The starting antibody Fv covered a mostly helical face of its target, an HMA domain-containing protein from Candidatus Gottesmanbacteria. Along this face, an aspartate and a run of lysines and arginines bordered a small nonpolar patch, with a loop carrying another aspartate to one side. All structures and outcomes here were computed predictions, untested by experiment.

Target sequence: MSDINTLKFYVTGITCDACLKLIKRRVNSIEGVLDFNVSLTGEAQVTARRDINLTEIKKSLEGTDYQVIN

Starting design: VH: EVQLVESGGGLVQPGGSLRLSCAASGFDFSDDFIHWVRQAPGKGLEWVASIYPGSGSTSYADSVKGRFTISADTSKNTAYLQMNSLRAEDTAVYYCARVDVLEVSSNSFVMVIDYWGQGTLVTVSS VL: DIQMTQSPSSLSASVGDRVTITCRASQSISNYLAWYQQKPGKAPKLLIYSASSLQSGVPSRFSGSRSGTDFTLTISSLQPEDFATYYCQQLTDNSKPGTFGQGTKVEIK

Co-folded model of the target and the binder:
Amino acid sequence: MSDINTLKFYVTGITCDACLKLIKRRVNSIEGVLDFNVSLTGEAQVTARRDINLTEIKKSLEGTDYQVIN
Amino acid sequence: EVQLVESGGGLVQPGGSLRLSCAASGFDFSDDFIHWVRQAPGKGLEWVASIYPGSGSTSYADSVKGRFTISADTSKNTAYLQMNSLRAEDTAVYYCARVDVLEVSSNSFVMVIDYWGQGTLVTVSS
Amino acid sequence: DIQMTQSPSSLSASVGDRVTITCRASQSISNYLAWYQQKPGKAPKLLIYSASSLQSGVPSRFSGSRSGTDFTLTISSLQPEDFATYYCQQLTDNSKPGTFGQGTKVEIK
């Protein structure tokens, strides 16, 4: 079993529940992501089978109004 | 395979209560909106209530606010509709439905019902 | 609220006919409209989303189009299995599902 890594961060620009689903779809498309949770307040946590960083998360949300902060 | 199975319908007197269940399988229950949509005999479709199990957020049609409560148990992949203070106009087939969110362009999306259950009949009769 | 008005309320047609059903929105909804088919005693089935996008598994004889606030479902060559009631639904409210049209019943002669 490879290392399981967890990264916590915040997402801004969330205005509705559909936003949560769209963000989840994009983040879950990142290779190695096992689980992702995000709340309406923007609290977010990703779990992956490899090291994952905020740059990859930001790239997955490119073109949207959602912003990643730590 | 996506499946939605409703249960709990039946005959009830006005002012009574029923609890409907919607058992889901074949998808991640926490990632999709679940709707209840009803259809009175010989009539069209009317949205009743929605839940996003991932956040627990709910919404209701004005015709049922304060009387109906939608809920979800993610450990059982099941949504519920608690119907209180039932009226004759609540008589309908109640469908459970999965809603997908489709991104149509940058920062815009639509919500579409892509799977429906078979329905469960609720009859409110004095 | 956005009201969706379907026309006609019912129609009869022969196998092979071109059938057109119209849904009018009370205000602009862009391309955010879905069409559903419901056969007697069965649950509805999604046919078209985003006004003109065909759902997977739906026959190509079904198509959708938009002109302003008027949306059209077309069946290019009606088949016996197309006997059903058709509903439109506006898709513009991201906090709750949009309203349905009242339905159009298609009967095969």

Binder residues are marked HC (heavy chain) or LC (light chain), and unmarked residues are the target's. Numbering is sequential along each chain and follows no antibody scheme. Each mutant was made from the parent sequence, the best design up to that point.

## Mutant 1

This mutant carried aspartate in place of HC Asn107 and serine in place of LC Asn94, and its predicted binding was on par with that of the parent sequence. HC Asn107, in CDR-H3, had rested against Thr64 and Asp65 and hydrogen-bonded to the side chain and backbone of Asp65. LC Asn94, in CDR-L3, had made no lasting contact. An acid beside Asp65 might have been expected to repel it, but the mutant could not be placed reliably on the target, so the tie went unexplained. Neither mutation was kept.

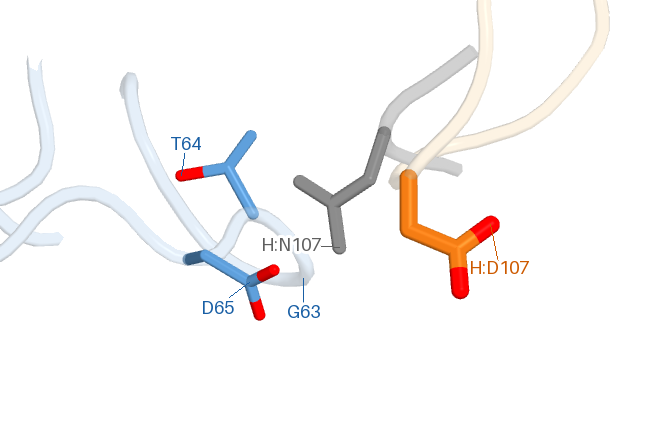
Aspartate (orange) in place of HC Asn107 (gray), with target residues Gly63, Thr64 and Asp65 in blue. In every panel, a dashed line is a polar contact in that particular model; the text counts only contacts that most of the models share.

## Mutant 2

With leucine in place of HC Tyr52 and alanine in place of HC Ser57, binding was predicted to be reduced. Both CDR-H2 residues had engaged Asp17, the tyrosine by packing and the serine by a hydrogen bond. The mutant's position on the target was uncertain. Losing the ring, the serine hydroxyl or both may have loosened the hold on Asp17, and the parent sequence stood.

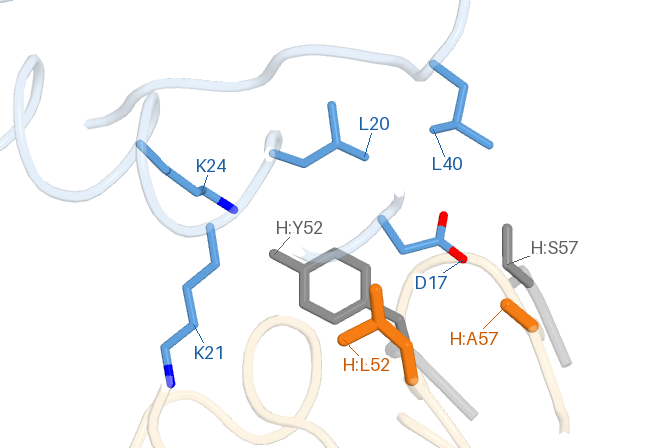
Leucine in place of HC Tyr52 and alanine in place of HC Ser57, with Asp17, Leu20 and Leu40.

## Mutant 3

Once tyrosine went in place of HC Asp31, the parent sequence was matched in modelled binding. The CDR-H1 aspartate had formed a salt bridge with Lys24 and a hydrogen bond from its own backbone to Lys21. The tyrosine instead lay against Leu20 and Lys24 and hydrogen-bonded to the backbone of Val38, while HC Asp28 took over the pairing with Lys24. Gains and losses apparently balanced, and the parent sequence was unchanged.

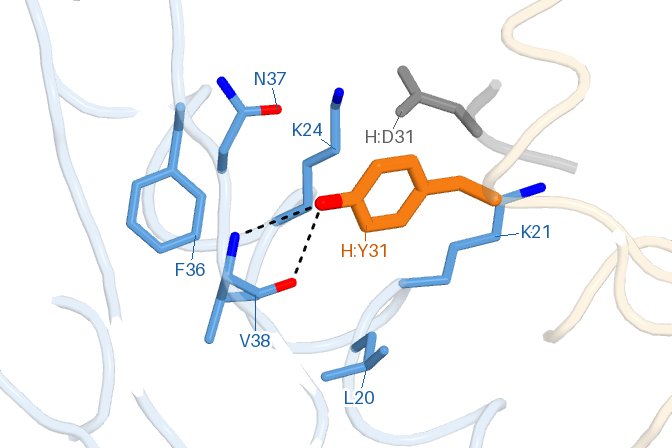
Tyrosine in place of HC Asp31, with Leu20, Lys21, Lys24 and Val38.

## Mutant 4

With histidine installed in place of HC Ser55 and lysine in place of HC Ser106, the Fv was computed to be an inferior binder. HC Ser55 in CDR-H2 had hydrogen-bonded to Asp17, and HC Ser106 in CDR-H3 to the backbone of Gly63. No dependable model of the new complex emerged. Either larger side chain might have fitted poorly where a serine had approached so closely. Both mutations were dropped.

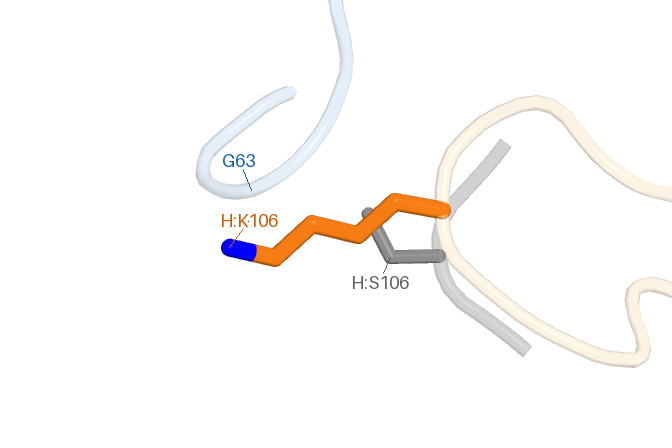
Lysine in place of HC Ser106, with Gly63.

## Mutant 5

Tyrosine in place of HC Ser106 was assessed alone, and its predicted binding was weaker than that of the parent sequence. The mutant could not be positioned with confidence, so the fate of the hydrogen bond to Gly63 was unknown. The result suggested that a bulky side chain was poorly suited to this spot beside the target's loop. The serine stayed.

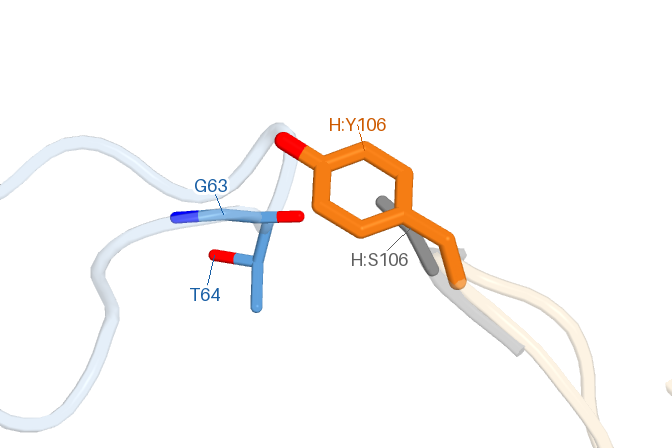
Tyrosine in place of HC Ser106, with Gly63 and Thr64.

## Mutant 6

With glycine in place of HC Asp32 and glutamate in place of HC Tyr52, expected binding fell. HC Asp32, in CDR-H1, had formed a salt bridge with Lys21 that glycine could not supply. Glutamate put a negative charge where the tyrosine had leaned on the negative Asp17. Either could have been responsible, but there was no reliable bound structure to check. Neither was retained.

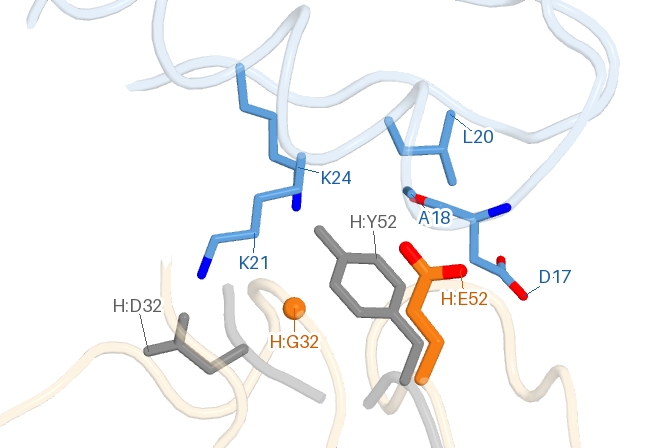
Glutamate in place of HC Tyr52 and glycine in place of HC Asp32, laid onto the earlier design's pose, with Asp17, Leu20 and Lys21.

## Mutant 7

When phenylalanine went in place of HC Tyr52 and arginine in place of HC Asn107, the parent sequence was outperformed in predicted binding. Phenylalanine kept the packing against Asp17 and also reached Leu20, a natural partner for a nonpolar ring. Arginine exchanged the asparagine's contacts for a salt bridge with Asp65 and a hydrogen bond to the backbone of Gly63. Both changes made chemical sense, though their contributions could not be separated. This mutant became the parent sequence.

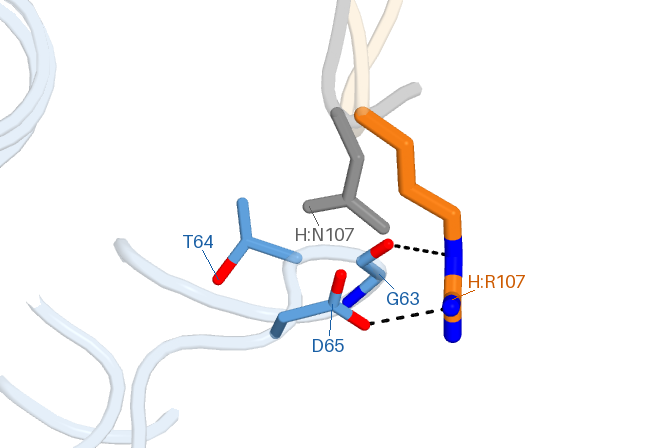
Arginine in place of HC Asn107, with Gly63, Thr64 and Asp65.

## Mutant 8

With tyrosine installed in place of HC Asp31, now in the new parent sequence, the Fv was predicted to be a far superior binder. As in mutant 3, the aspartate's salt bridge with Lys24 passed to HC Asp28, and the tyrosine met Leu20, Lys24 and the backbone of Val38. This time it also packed against Lys21 and hydrogen-bonded to Asn37, spanning the helix and the neighbouring strand more fully. HC Phe52 touched Leu20 too and may have helped seat the ring, which could explain why the same mutation had earlier been neutral. It was carried forward.

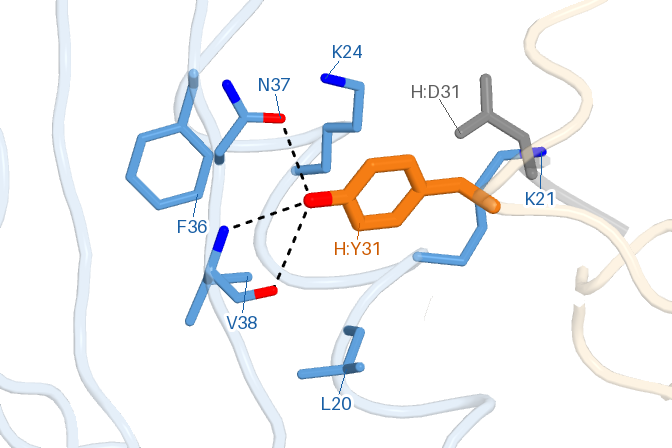
Tyrosine in place of HC Asp31, with Leu20, Lys21, Lys24, Asn37 and Val38.

## Mutant 9

The next mutant had threonine in place of HC Asp28 and glycine in place of HC Ser57, and its computed binding was weaker than that of the parent sequence. In CDR-H1, threonine only grazed Lys24, the aspartate's former salt-bridge partner. Glycine lost the serine's hydrogen bond and hardly reached Asp17. A salt bridge between HC Asp100 and Lys21 also disappeared. The loss of polar partners for these charged residues probably accounted for the decline, and the mutant was set aside.

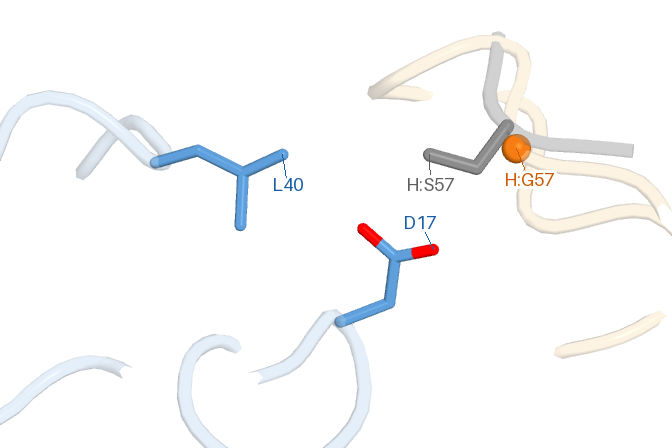
Glycine in place of HC Ser57, with Asp17 and Leu40.

## Mutant 10

With phenylalanine in place of HC Tyr31, lysine in place of HC Phe33 and tyrosine in place of HC Phe52, predicted binding was sharply reduced. HC Phe31 still lay against Leu20 and Lys24, but it left Lys21 and had no hydroxyl for Asn37 or Val38. HC Phe33, in CDR-H1, had covered Asp17 and Ala18, whereas lysine found no consistent partner. HC Tyr52 kept Asp17 but lost Leu20. Packing of HC Val101 against Lys21 and of HC Ser106 against Thr64 also lapsed. No single mutation could be blamed, and none was kept.

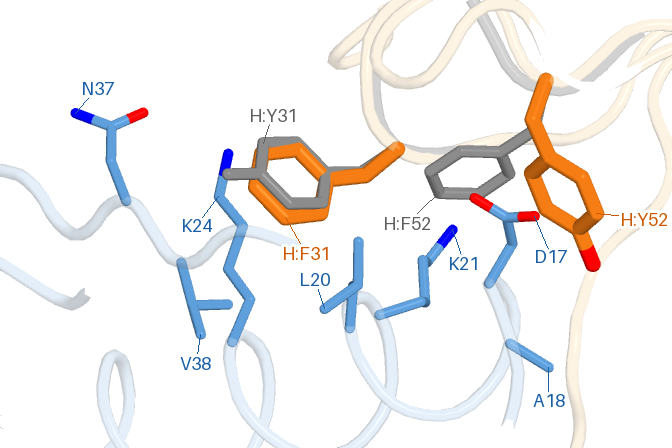
Phenylalanine in place of HC Tyr31 and tyrosine in place of HC Phe52, with Asp17, Leu20, Lys24, Asn37 and Val38.

## Mutant 11

After glutamate went in place of HC Asp32 and leucine in place of HC Val101, the parent sequence remained by far the better predicted binder. Glutamate preserved the salt bridge with Lys21. In CDR-H3, leucine kept the valine's packing against Ala18 and Lys21 and its backbone hydrogen bond to Arg25, but lost Leu22. Elsewhere, HC Ser55 parted from Leu40, HC Ser106 parted from Gly63, and HC Asp28 came near the like-charged Asp35. The slightly longer side chains may have shifted the whole Fv on the target. Both were discarded.

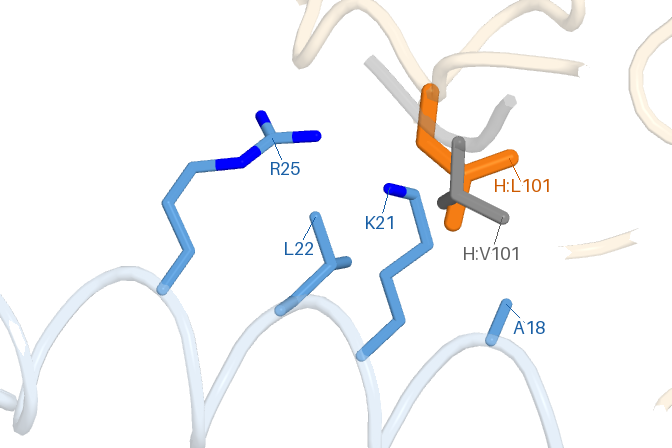
Leucine in place of HC Val101, with Ala18, Lys21, Leu22 and Arg25.

## Mutant 12

With tryptophan in place of both HC Asp32 and HC Val101, and isoleucine in place of HC Phe109, the Fv was modelled as a far inferior binder. HC Phe109, in CDR-H3, had covered Cys16, Ala18 and Leu22, sharing the nonpolar patch with HC Val101. The new contacts could not be resolved. Crowding by the tryptophans, loss of the HC Asp32 charge beside Lys21 and loss of the phenyl ring were all plausible causes. The parent sequence stood.

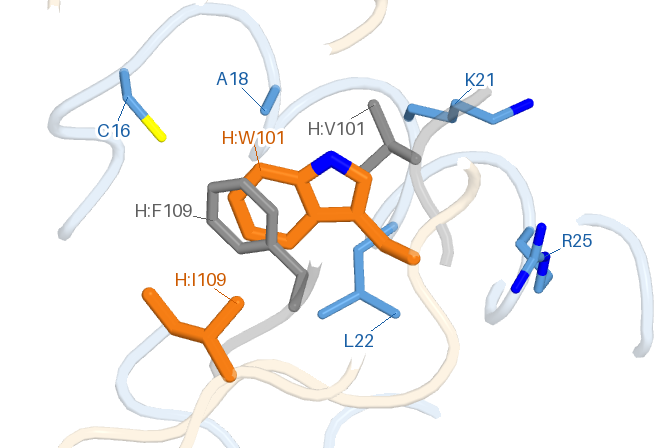
Tryptophan in place of HC Val101 and isoleucine in place of HC Phe109, with Cys16, Ala18, Lys21 and Leu22.

## Mutant 13

This mutant combined asparagine in place of HC Ser57, proline in place of HC Ser106 and leucine in place of HC Met111, and its predicted binding was stronger than that of the parent sequence. Asparagine kept the hydrogen bond to Asp17 and added packing against it. Proline gave up the hydrogen bond to Gly63 but stayed against Gly63 and Thr64, and its ring may have stiffened CDR-H3. In the same loop, HC Glu103 gained contact with Leu22, while HC position 111 had no regular partner on the target before or after. The credit could not be divided, and all three mutations entered the parent sequence.

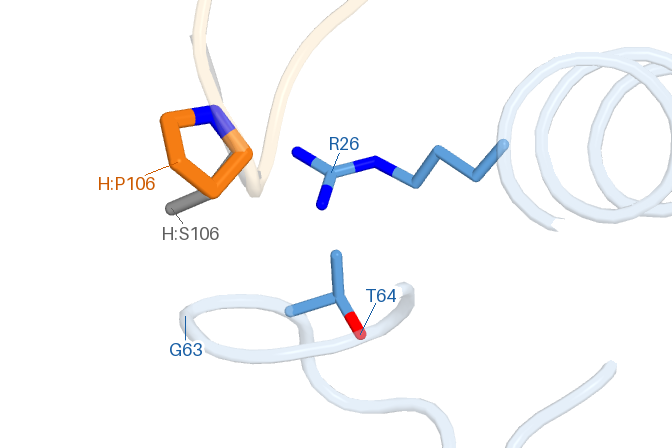
Proline in place of HC Ser106, with Arg26, Gly63 and Thr64.

## Mutant 14

With threonine in place of HC Ser55, binding was predicted to be maintained. Threonine retained the serine's hydrogen bond to Asp17 and its contact with Leu40, and it also packed against Asp17. The extra methyl group seemed to be tolerated without clear benefit, so the serine remained.

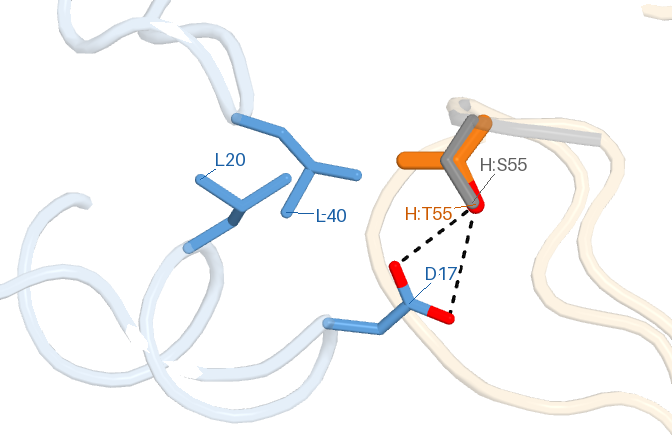
Threonine in place of HC Ser55, with Asp17, Leu20 and Leu40.

## Mutant 15

When glutamate went in place of HC Asp28 and threonine in place of HC Tyr31, the parent sequence was computed to be much the better binder. Glutamate still paired with Lys24. Threonine touched Lys21 and Lys24 but fell short of Leu20, Asn37 and Val38. HC Phe52 also lost Leu20 and HC Ser55 lost Leu40, although HC Asp32 gained packing against Lys21. The contacts pointed to the missing tyrosine, but a cost from the glutamate could not be excluded. Neither mutation was adopted.

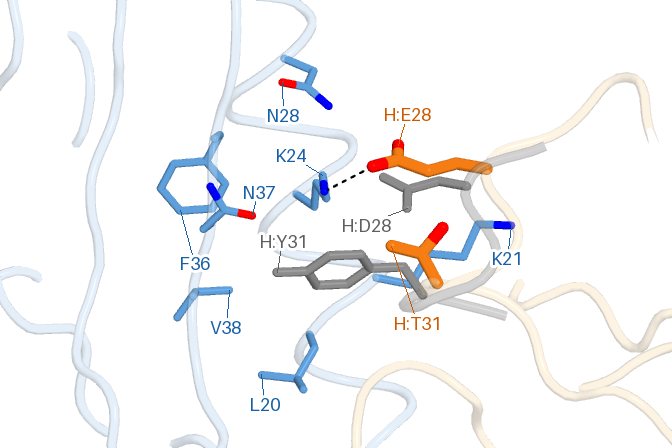
Threonine in place of HC Tyr31 and glutamate in place of HC Asp28, with Leu20, Lys21, Lys24, Asn37 and Val38.

## Mutant 16

With isoleucine installed in place of HC Phe33, the Fv was predicted to be a much poorer binder. The phenyl ring had lain over Asp17 and Ala18, while isoleucine held no stable contact. HC Tyr31 also lost its packing against Lys21 and its hydrogen bond to Asn37, and HC Ser55 left Leu40. Nonpolar character alone was evidently insufficient, and the ring's reach and flat face may have supported the surrounding contacts. The phenylalanine was retained.

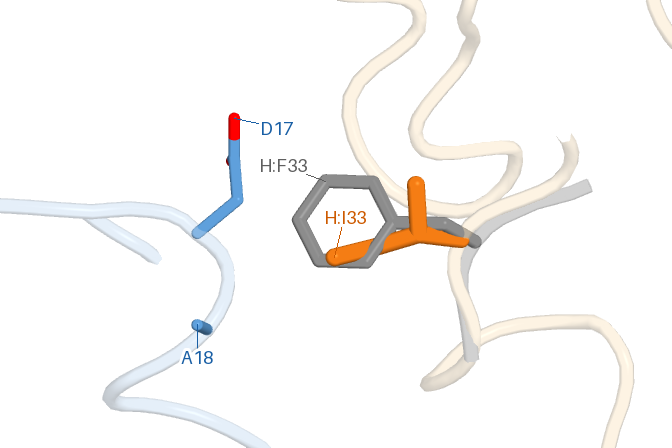
Isoleucine in place of HC Phe33, with Asp17 and Ala18.

## The resulting design

Mutant 13 was the best design overall, with predicted binding far stronger than that of the start. It differed from the start by HC Tyr31, HC Phe52, HC Asn57, HC Pro106, HC Arg107 and HC Leu111. Its interface was modelled with confidence, and all its steady contacts came from the HC.

Final design: VH: EVQLVESGGGLVQPGGSLRLSCAASGFDFSYDFIHWVRQAPGKGLEWVASIFPGSGNTSYADSVKGRFTISADTSKNTAYLQMNSLRAEDTAVYYCARVDVLEVSPRSFVLVIDYWGQGTLVTVSS VL: DIQMTQSPSSLSASVGDRVTITCRASQSISNYLAWYQQKPGKAPKLLIYSASSLQSGVPSRFSGSRSGTDFTLTISSLQPEDFATYYCQQLTDNSKPGTFGQGTKVEIK

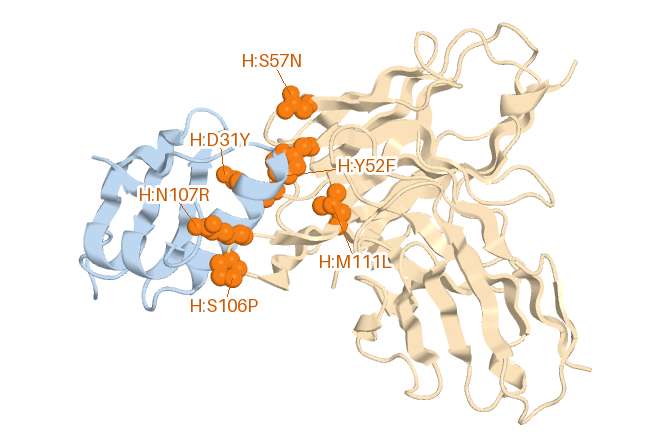
The whole final complex, with the target pale blue, the binder pale orange and the side chains that differ from the start as orange spheres.

## What the predictions favored

Along the target helix, the predictions favored aromatic rings. The clearest evidence, from single mutations, was for phenylalanine at HC 33 over Asp17 and Ala18, and for tyrosine at HC 31 reaching from the helix to Asn37 and Val38. The tyrosine helped only once HC Phe52 and HC Arg107 were present. HC Phe52 met Leu20, while compact HC Val101 and aromatic HC Phe109 covered Ala18 and Leu22, though these positions were never varied alone.

Around that core, the favored design complemented the target's charges. Acids at HC 28, 32, 100 and 103 faced the ridge of Lys21, Lys24, Arg25 and Arg26, and small hydrogen-bonding side chains at HC 55 and 57 held Asp17. At the target loop, proline or serine suited HC 106. Arginine at HC 107 paired with Asp65, although the tie in mutant 1 left the importance of charge there uncertain.

The predictions argued against removing the ring at HC 33 or placing a bulky side chain at HC 106. On the less direct evidence of combined mutations, they also disfavored losing the tyrosine's ring or hydroxyl at HC 31, enlarging HC 32 and HC 101, making HC 52 nonaromatic, and stripping away the polar partners of Asp17, Lys21 and Lys24.